The starting design is an 84-residue minibinder with three helices, set against the Antitoxin SocA-like Panacea domain-containing protein from Eubacteriales. The target sequence may represent just one domain of that protein.

Target sequence: MIYKIANAMLTFDSISRPKLQKLCYYAYAWYITFFGERLVSQLFMAGEQGPICLELEAKYQEFEQEPIPKIGKKLSEIIPDVELREFLKAIYDAHGELTDEQLETMACMEDPWINARNREGELSCIYVDEEIIEWQTAKVLRELKSENIYSIYNI

Starting design: QIKEIVKKLRRYVFKLYDTFHNPDAFFKMMALIKEFSDENDDDDDDDSEYSIEKLLNDFEYIIQKYIGDNVKKPIEELREIVKQ

Structure prediction before any mutation:
Amino acid sequence: MIYKIANAMLTFDSISRPKLQKLCYYAYAWYITFFGERLVSQLFMAGEQGPICLELEAKYQEFEQEPIPKIGKKLSEIIPDVELREFLKAIYDAHGELTDEQLETMACMEDPWINARNREGELSCIYVDEEIIEWQTAKVLRELKSENIYSIYNI
Amino acid sequence: QIKEIVKKLRRYVFKLYDTFHNPDAFFKMMALIKEFSDENDDDDDDDSEYSIEKLLNDFEYIIQKYIGDNVKKPIEELREIVKQ
Repeated sequence: MIYKIANAMLTFDSISRPKLQKLCYYAYAWYITFFGERLVSQLFMAGEQGPICLELEAKYQEFEQEPIPKIGKKLSEIIPDVELREFLKAIYDAHGELTDEQLETMACMEDPWINARNREGELSCIYVDEEIIEWQTAKVLRELKSENIYSIYNI
Repeated sequence: QIKEIVKKLRRYVFKLYDTFHNPDAFFKMMALIKEFSDENDDDDDDDSEYSIEKLLNDFEYIIQKYIGDNVKKPIEELREIVKQ
């Protein structure tokens, strides 16, 4: 399943390996935030340079320092589900214009990454879904509340 | 019934994105649907309830502020979702 998400991102442009990791991570992060379900069963880890899925790293290891080529297929051929297609387009529209370095900086400043890097024991460097949901939700709600939208104290 | 309204609102937001391609509006509206669903899905619902009326007002504000152009018909369609 993670490979279908990665292929979907590659329909939009040629993408470096580390940037593809971040795009897939943010697709996962927003999806679980909005729908309460995992987009993929694969785990993301908090690598030193941001989120990384080991299955993706293994799949594209042959492209060491070079970008992965754009896929010439239509997104609809890879992702038949209309809503998932539109979701992935929105993820790419929001994150795909950022450079790999900008995405790395953004991901490594977020509580889910920081907490994973500081965690000890068996869950060290493993992203926790509940922390992702909390962070992504809080980020958007802070913006909405600054616009006087969504008041939780509307009594 | 709340699950039905949430599904209709999600479909509306996806349709709106397909028309206007505004990711800021998309993520904000999806987050509001999530909060609406969370606050109305549980048994402790009166303390800080995010009502459907407030949600629709917030949607209209987001649509007008972040999309702005050609939004009269989408806003009319939004209100019809709840009447069903």

The binder's second helix lies across a hydrophobic surface that includes the target's W30, F34, A90, V140 and L144. Its first helix faces the target's E83 to D93, while the third meets E147, I149 and Y150. All structures and binding effects described here are computed, and none has been measured. Each mutant is compared with the baseline, the best design up to that point.

The first mutant combines E39A and I62T. The binder's E39 hydrogen-bonds to the target's Y150, and I62 grazes the target's L144 and I149. The pair is computed to be unfavorable. A39 has no lasting contact, and T62 only skims L144. The lost hydrogen bond or the smaller, more polar residue at 62 could be responsible, but the two cannot be separated here.

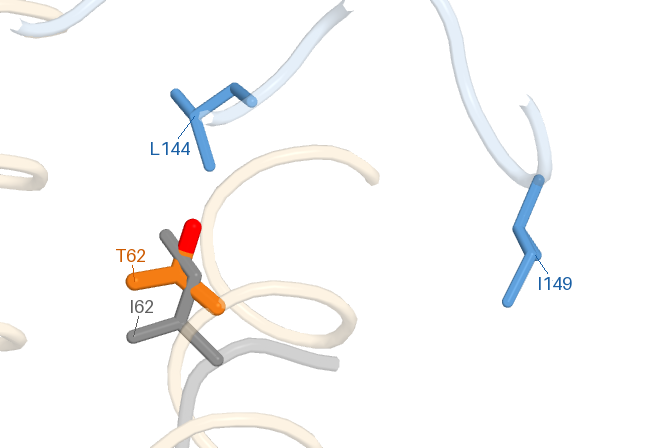
I62T near the target's L144 and I149, with the old side chain gray, the new one orange and target residues blue. Dashes in these pictures mark polar contacts in a single prediction; only those that persist from model to model count as bonds in the text.

Y50M replaces a binder loop tyrosine that rests against the target's Y150. This mutant is a poorer predicted binder. Methionine finds no stable partner, and the binder's L32 also loses touch with Y150. An aromatic ring probably suits this spot better than a flexible chain.

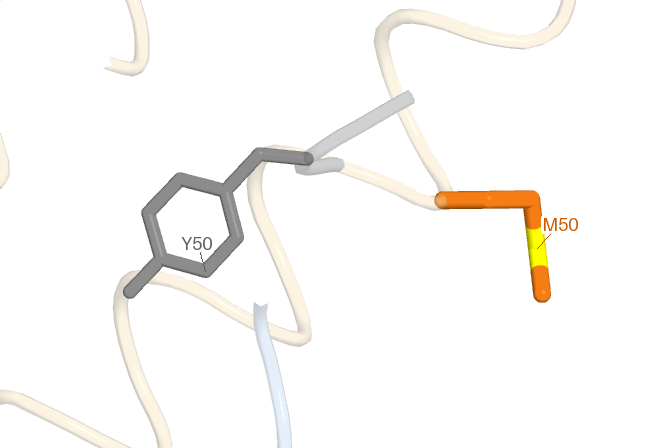
Y50M, with the old binder overlaid on the new pose and no target residue near enough to draw.

A31L enlarges a residue in the binder's second helix, where alanine touches only the target's V140. By the model, the mutant is more likely to bind. Leucine reaches the target's T137, V140 and L141, apparently filling hydrophobic space that a methyl group leaves empty. The gain comes even though the binder's E35 and E39 lose their contacts with the target's Y150. A31L joins the baseline.

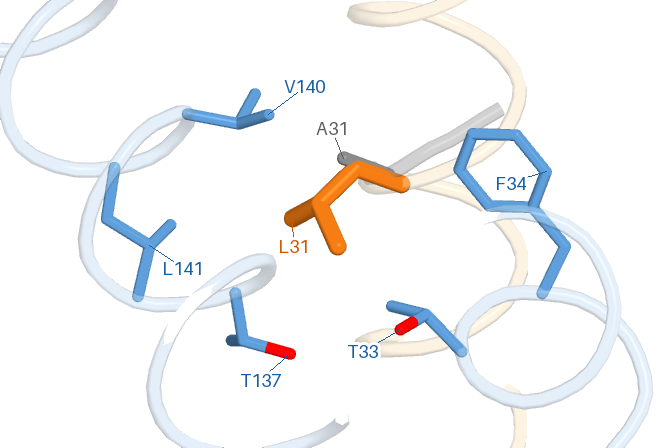
A31L among the target's T33, F34, T137, V140 and L141.

F14I and S48P come as a pair. In the binder's first helix, F14 lies against the target's F35, E83 and F87, while S48 sits in a loop with no regular target contact. Predicted binding is about the same. I14 touches the target's E83 and E86 but neither aromatic ring, and P48 stays unengaged. The baseline is kept.

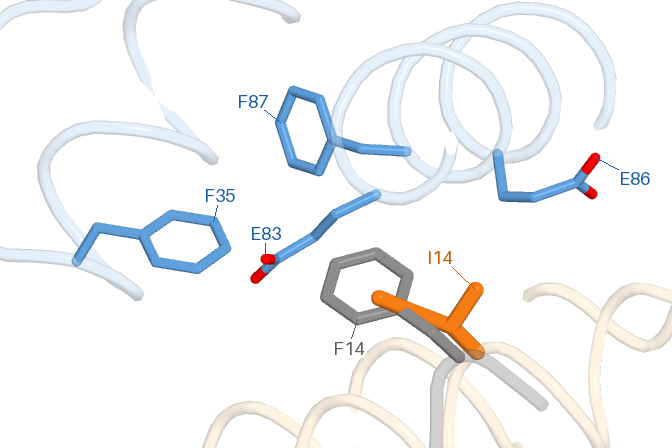
F14I beside the target's F35, E83, E86 and F87.

K28P and E39K both alter the binder's second helix. K28 forms a salt bridge with the target's E143 and leans on L144, whereas E39 now has no consistent partner. The computed effect is neutral, so neither edit is adopted. P28 retains L144 but loses the salt bridge, and K39 picks up nothing. Proline usually strains a helix, and the contacts do not explain why it is tolerated here.

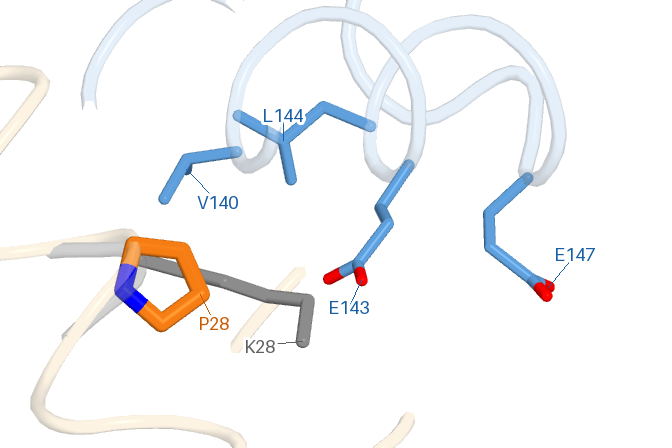
K28P near the target's V140, E143, L144 and E147.

K34R changes a second-helix lysine that brushes the target's T33, F34, I133 and T137. The mutant is about as likely to bind as the baseline, by the model. Arginine hydrogen-bonds to the backbone of the target's T33 and settles against its F34, perhaps gaining too little to offset immobilizing a long side chain. The lysine stays.

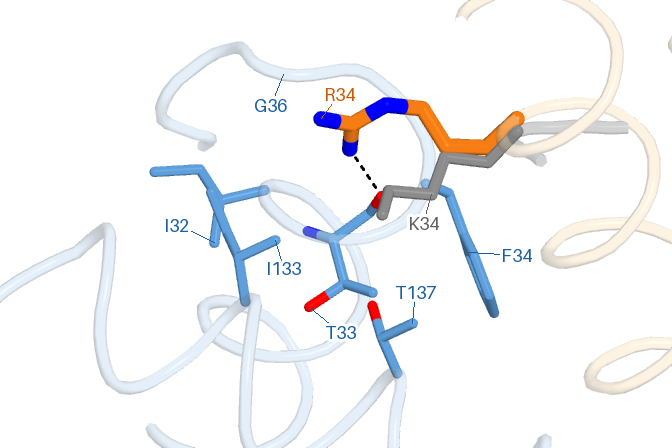
K34R with target residues including T33, F34, I133 and T137.

Y17M and E35L alter the binder's first and second helices, respectively. Y17 contacts the target's K89 and A90 and hydrogen-bonds to D93, while E35 only just reaches the target's T137 and L141. Together they give a better predicted binder. M17 lies along the target's A90, D93 and A94, and L35 meets its Y150. Three binder residues also form new salt bridges to the target: R10 with E83, R11 with E86, and D18 with K89. Hydrophobic fit and better charge pairing may both contribute, though neither edit can be credited alone. Both enter the baseline.

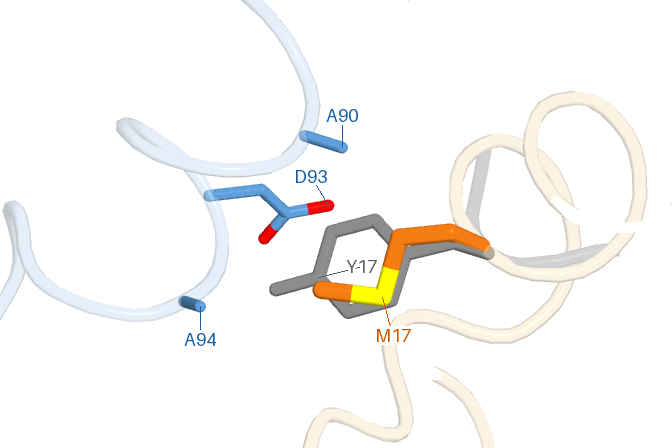
Y17M by the target's A90, D93 and A94, with the old binder overlaid on the new pose.

Y50D puts a short acid in place of the binder tyrosine that still touches the target's Y150. It is computed to be unfavorable. D50 has no persistent contact, and the distant salt bridge from the binder's R10 to the target's E83 disappears. Since both methionine and aspartate lose Y150, the tyrosine ring is the likely asset.

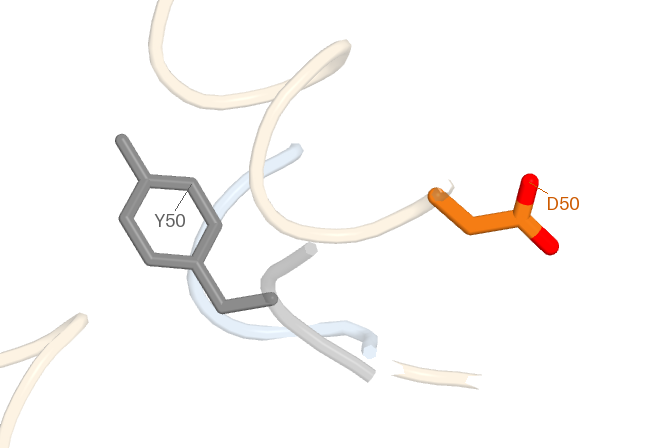
Y50D, with the old binder superposed on the new pose and no target residue within drawing range.

D47N removes a charge from the binder's acidic loop, at a position with no regular target contact. The prediction is essentially unchanged. Asparagine makes no lasting contact either, which probably explains the indifference, and D47 remains.

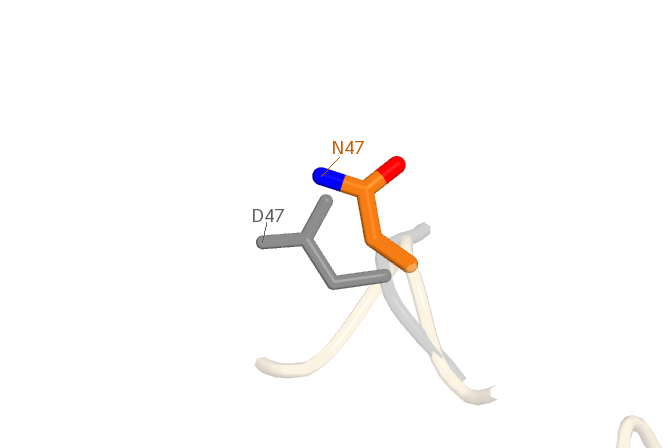
D47N, with no target residue close enough to show.

K54M swaps a third-helix lysine that has no stable partner on the target. This is neither a better nor a poorer predicted binder. Methionine also fails to engage, so its hydrophobic surface seems to go unused. The edit is set aside.

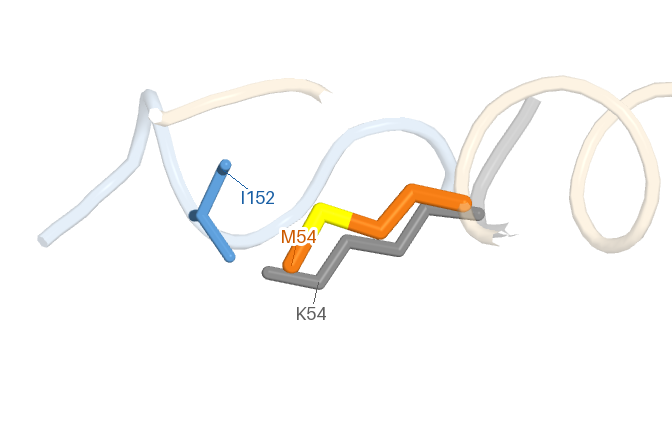
K54M near the target's I152.

K34R and K54M are then tried together. In the present baseline, the binder's K34 rests on the target's F34, and K54 is unengaged. The double mutant is less likely to bind, by the model. R34 again hydrogen-bonds to the backbone of the target's T33, and M54 now touches its S151, but the binder's R10 trades its salt bridge to E83 for a hydrogen bond to the backbone of the target's F34. That trade may be the cost. Each edit was neutral alone, although K34R was tested on an earlier baseline.

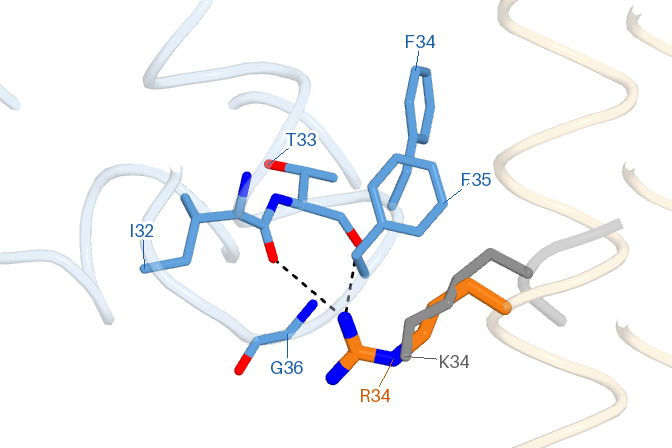
K34R in the double mutant, beside the target's I32, T33, F34, F35 and G36.

D45E lengthens a binder loop residue that has no dependable target contact. Computed binding holds level. Glutamate keeps the charge and likewise finds no partner, so the baseline stands.

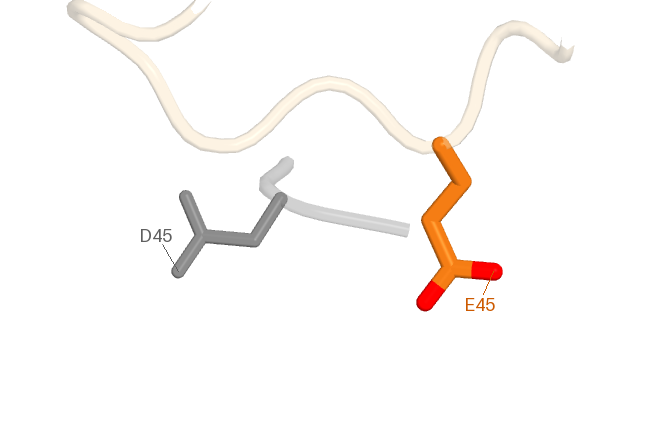
D45E, with the old binder overlaid on the new pose and no target residue nearby to draw.

M30F introduces a ring in the binder's second helix, where methionine nestles against the target's F34 and F35. The model finds binding about equally likely. Phenylalanine keeps both partners, suggesting that either hydrophobic side chain can cover this patch. Elsewhere, the binder's R11 loses its salt bridge to the target's E86. M30 is retained.

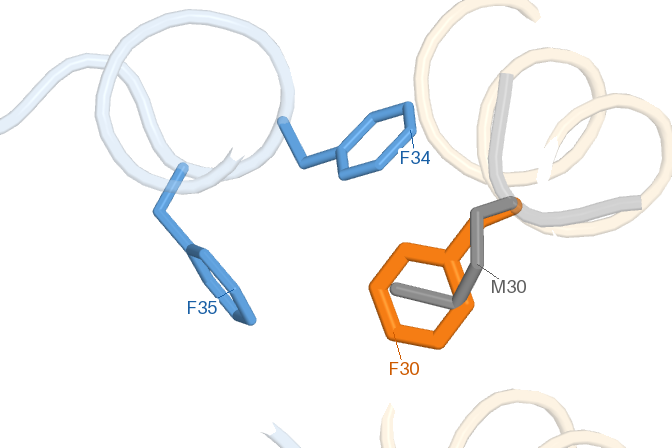
M30F against the target's F34 and F35.

K65R edits the third-helix lysine that pairs with the target's E147. The swap is computed to be neutral. Arginine preserves the salt bridge and adds some contact with the same glutamate, so either positive residue seems to serve. K65 stays.

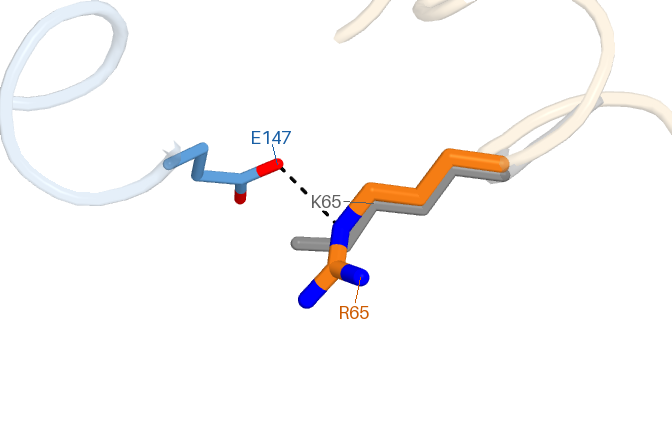
K65R next to the target's E147.

R11K and D18G alter two salt bridges from the binder's first helix, R11 to the target's E86 and D18 to its K89. The result is a poorer predicted binder. K11 merely skirts the target's E83, and G18 hardly reaches E86. Both bridges are gone, as is the one from the binder's R10 to E83. Lost charge pairing is a plausible cause, and glycine may also loosen the helix, but the blame cannot be divided between the edits.

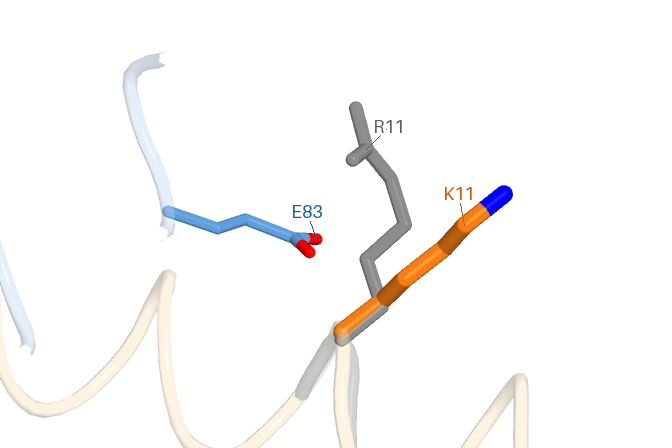
R11K near the target's E83, with the old binder superposed on the new pose.

F27L shrinks a second-helix residue that touches the target's W30, F34 and A94. By the model, this mutant is less likely to bind. Leucine keeps W30 and F34 but falls short of A94. The binder's M17 also loses the target's A90 and D93, and R10 loses its bridge to E83. The larger ring probably spans this pocket and helps keep the first helix seated.

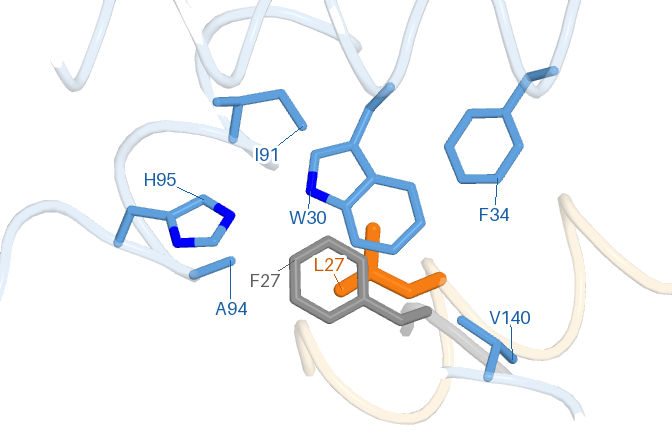
F27L among the target's W30, F34, I91, A94, H95 and V140.

The best design overall carries Y17M, A31L and E35L. It is a better predicted binder than the start, and its interface is modelled with confidence.

Final design: QIKEIVKKLRRYVFKLMDTFHNPDAFFKMMLLIKLFSDENDDDDDDDSEYSIEKLLNDFEYIIQKYIGDNVKKPIEELREIVKQ

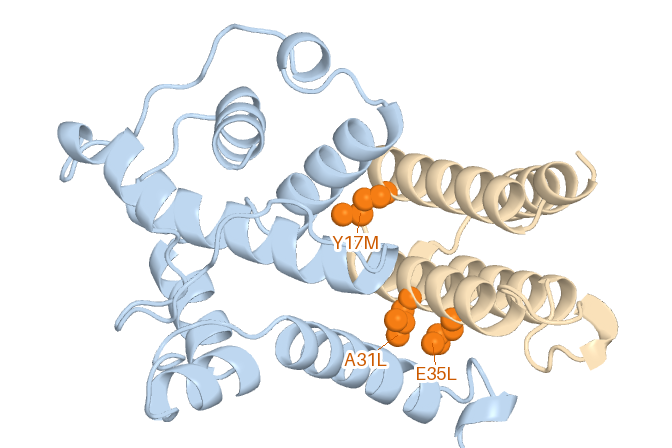
The final complex, with the target pale blue, the binder pale orange and side chains that differ from the start shown as orange spheres.

For this target, the predictions favor a hydrophobic second helix with enough bulk to fill the surface beneath it. The clearest preferences in the binder are phenylalanine at 27 for the target's W30, F34 and A94, leucine at 31 for T137, V140 and L141, and the loop tyrosine at 50 for Y150. Methionine at binder position 17 and leucine at 35 are favored as a pair, while either methionine or phenylalanine at 30 covers the target's F34 and F35.

Around that core, the favored design matches charges, with the binder's R10, R11 and D18 facing the target's E83, E86 and K89, and lysine or arginine at 65 facing E147. The predictions argue against shrinking binder residue 27, removing the ring at 50, and making the paired edits R11K with D18G, E39A with I62T, or K34R with K54M. The single edits at binder positions 45, 47 and 54, which have no lasting target contact, offer no predicted gain.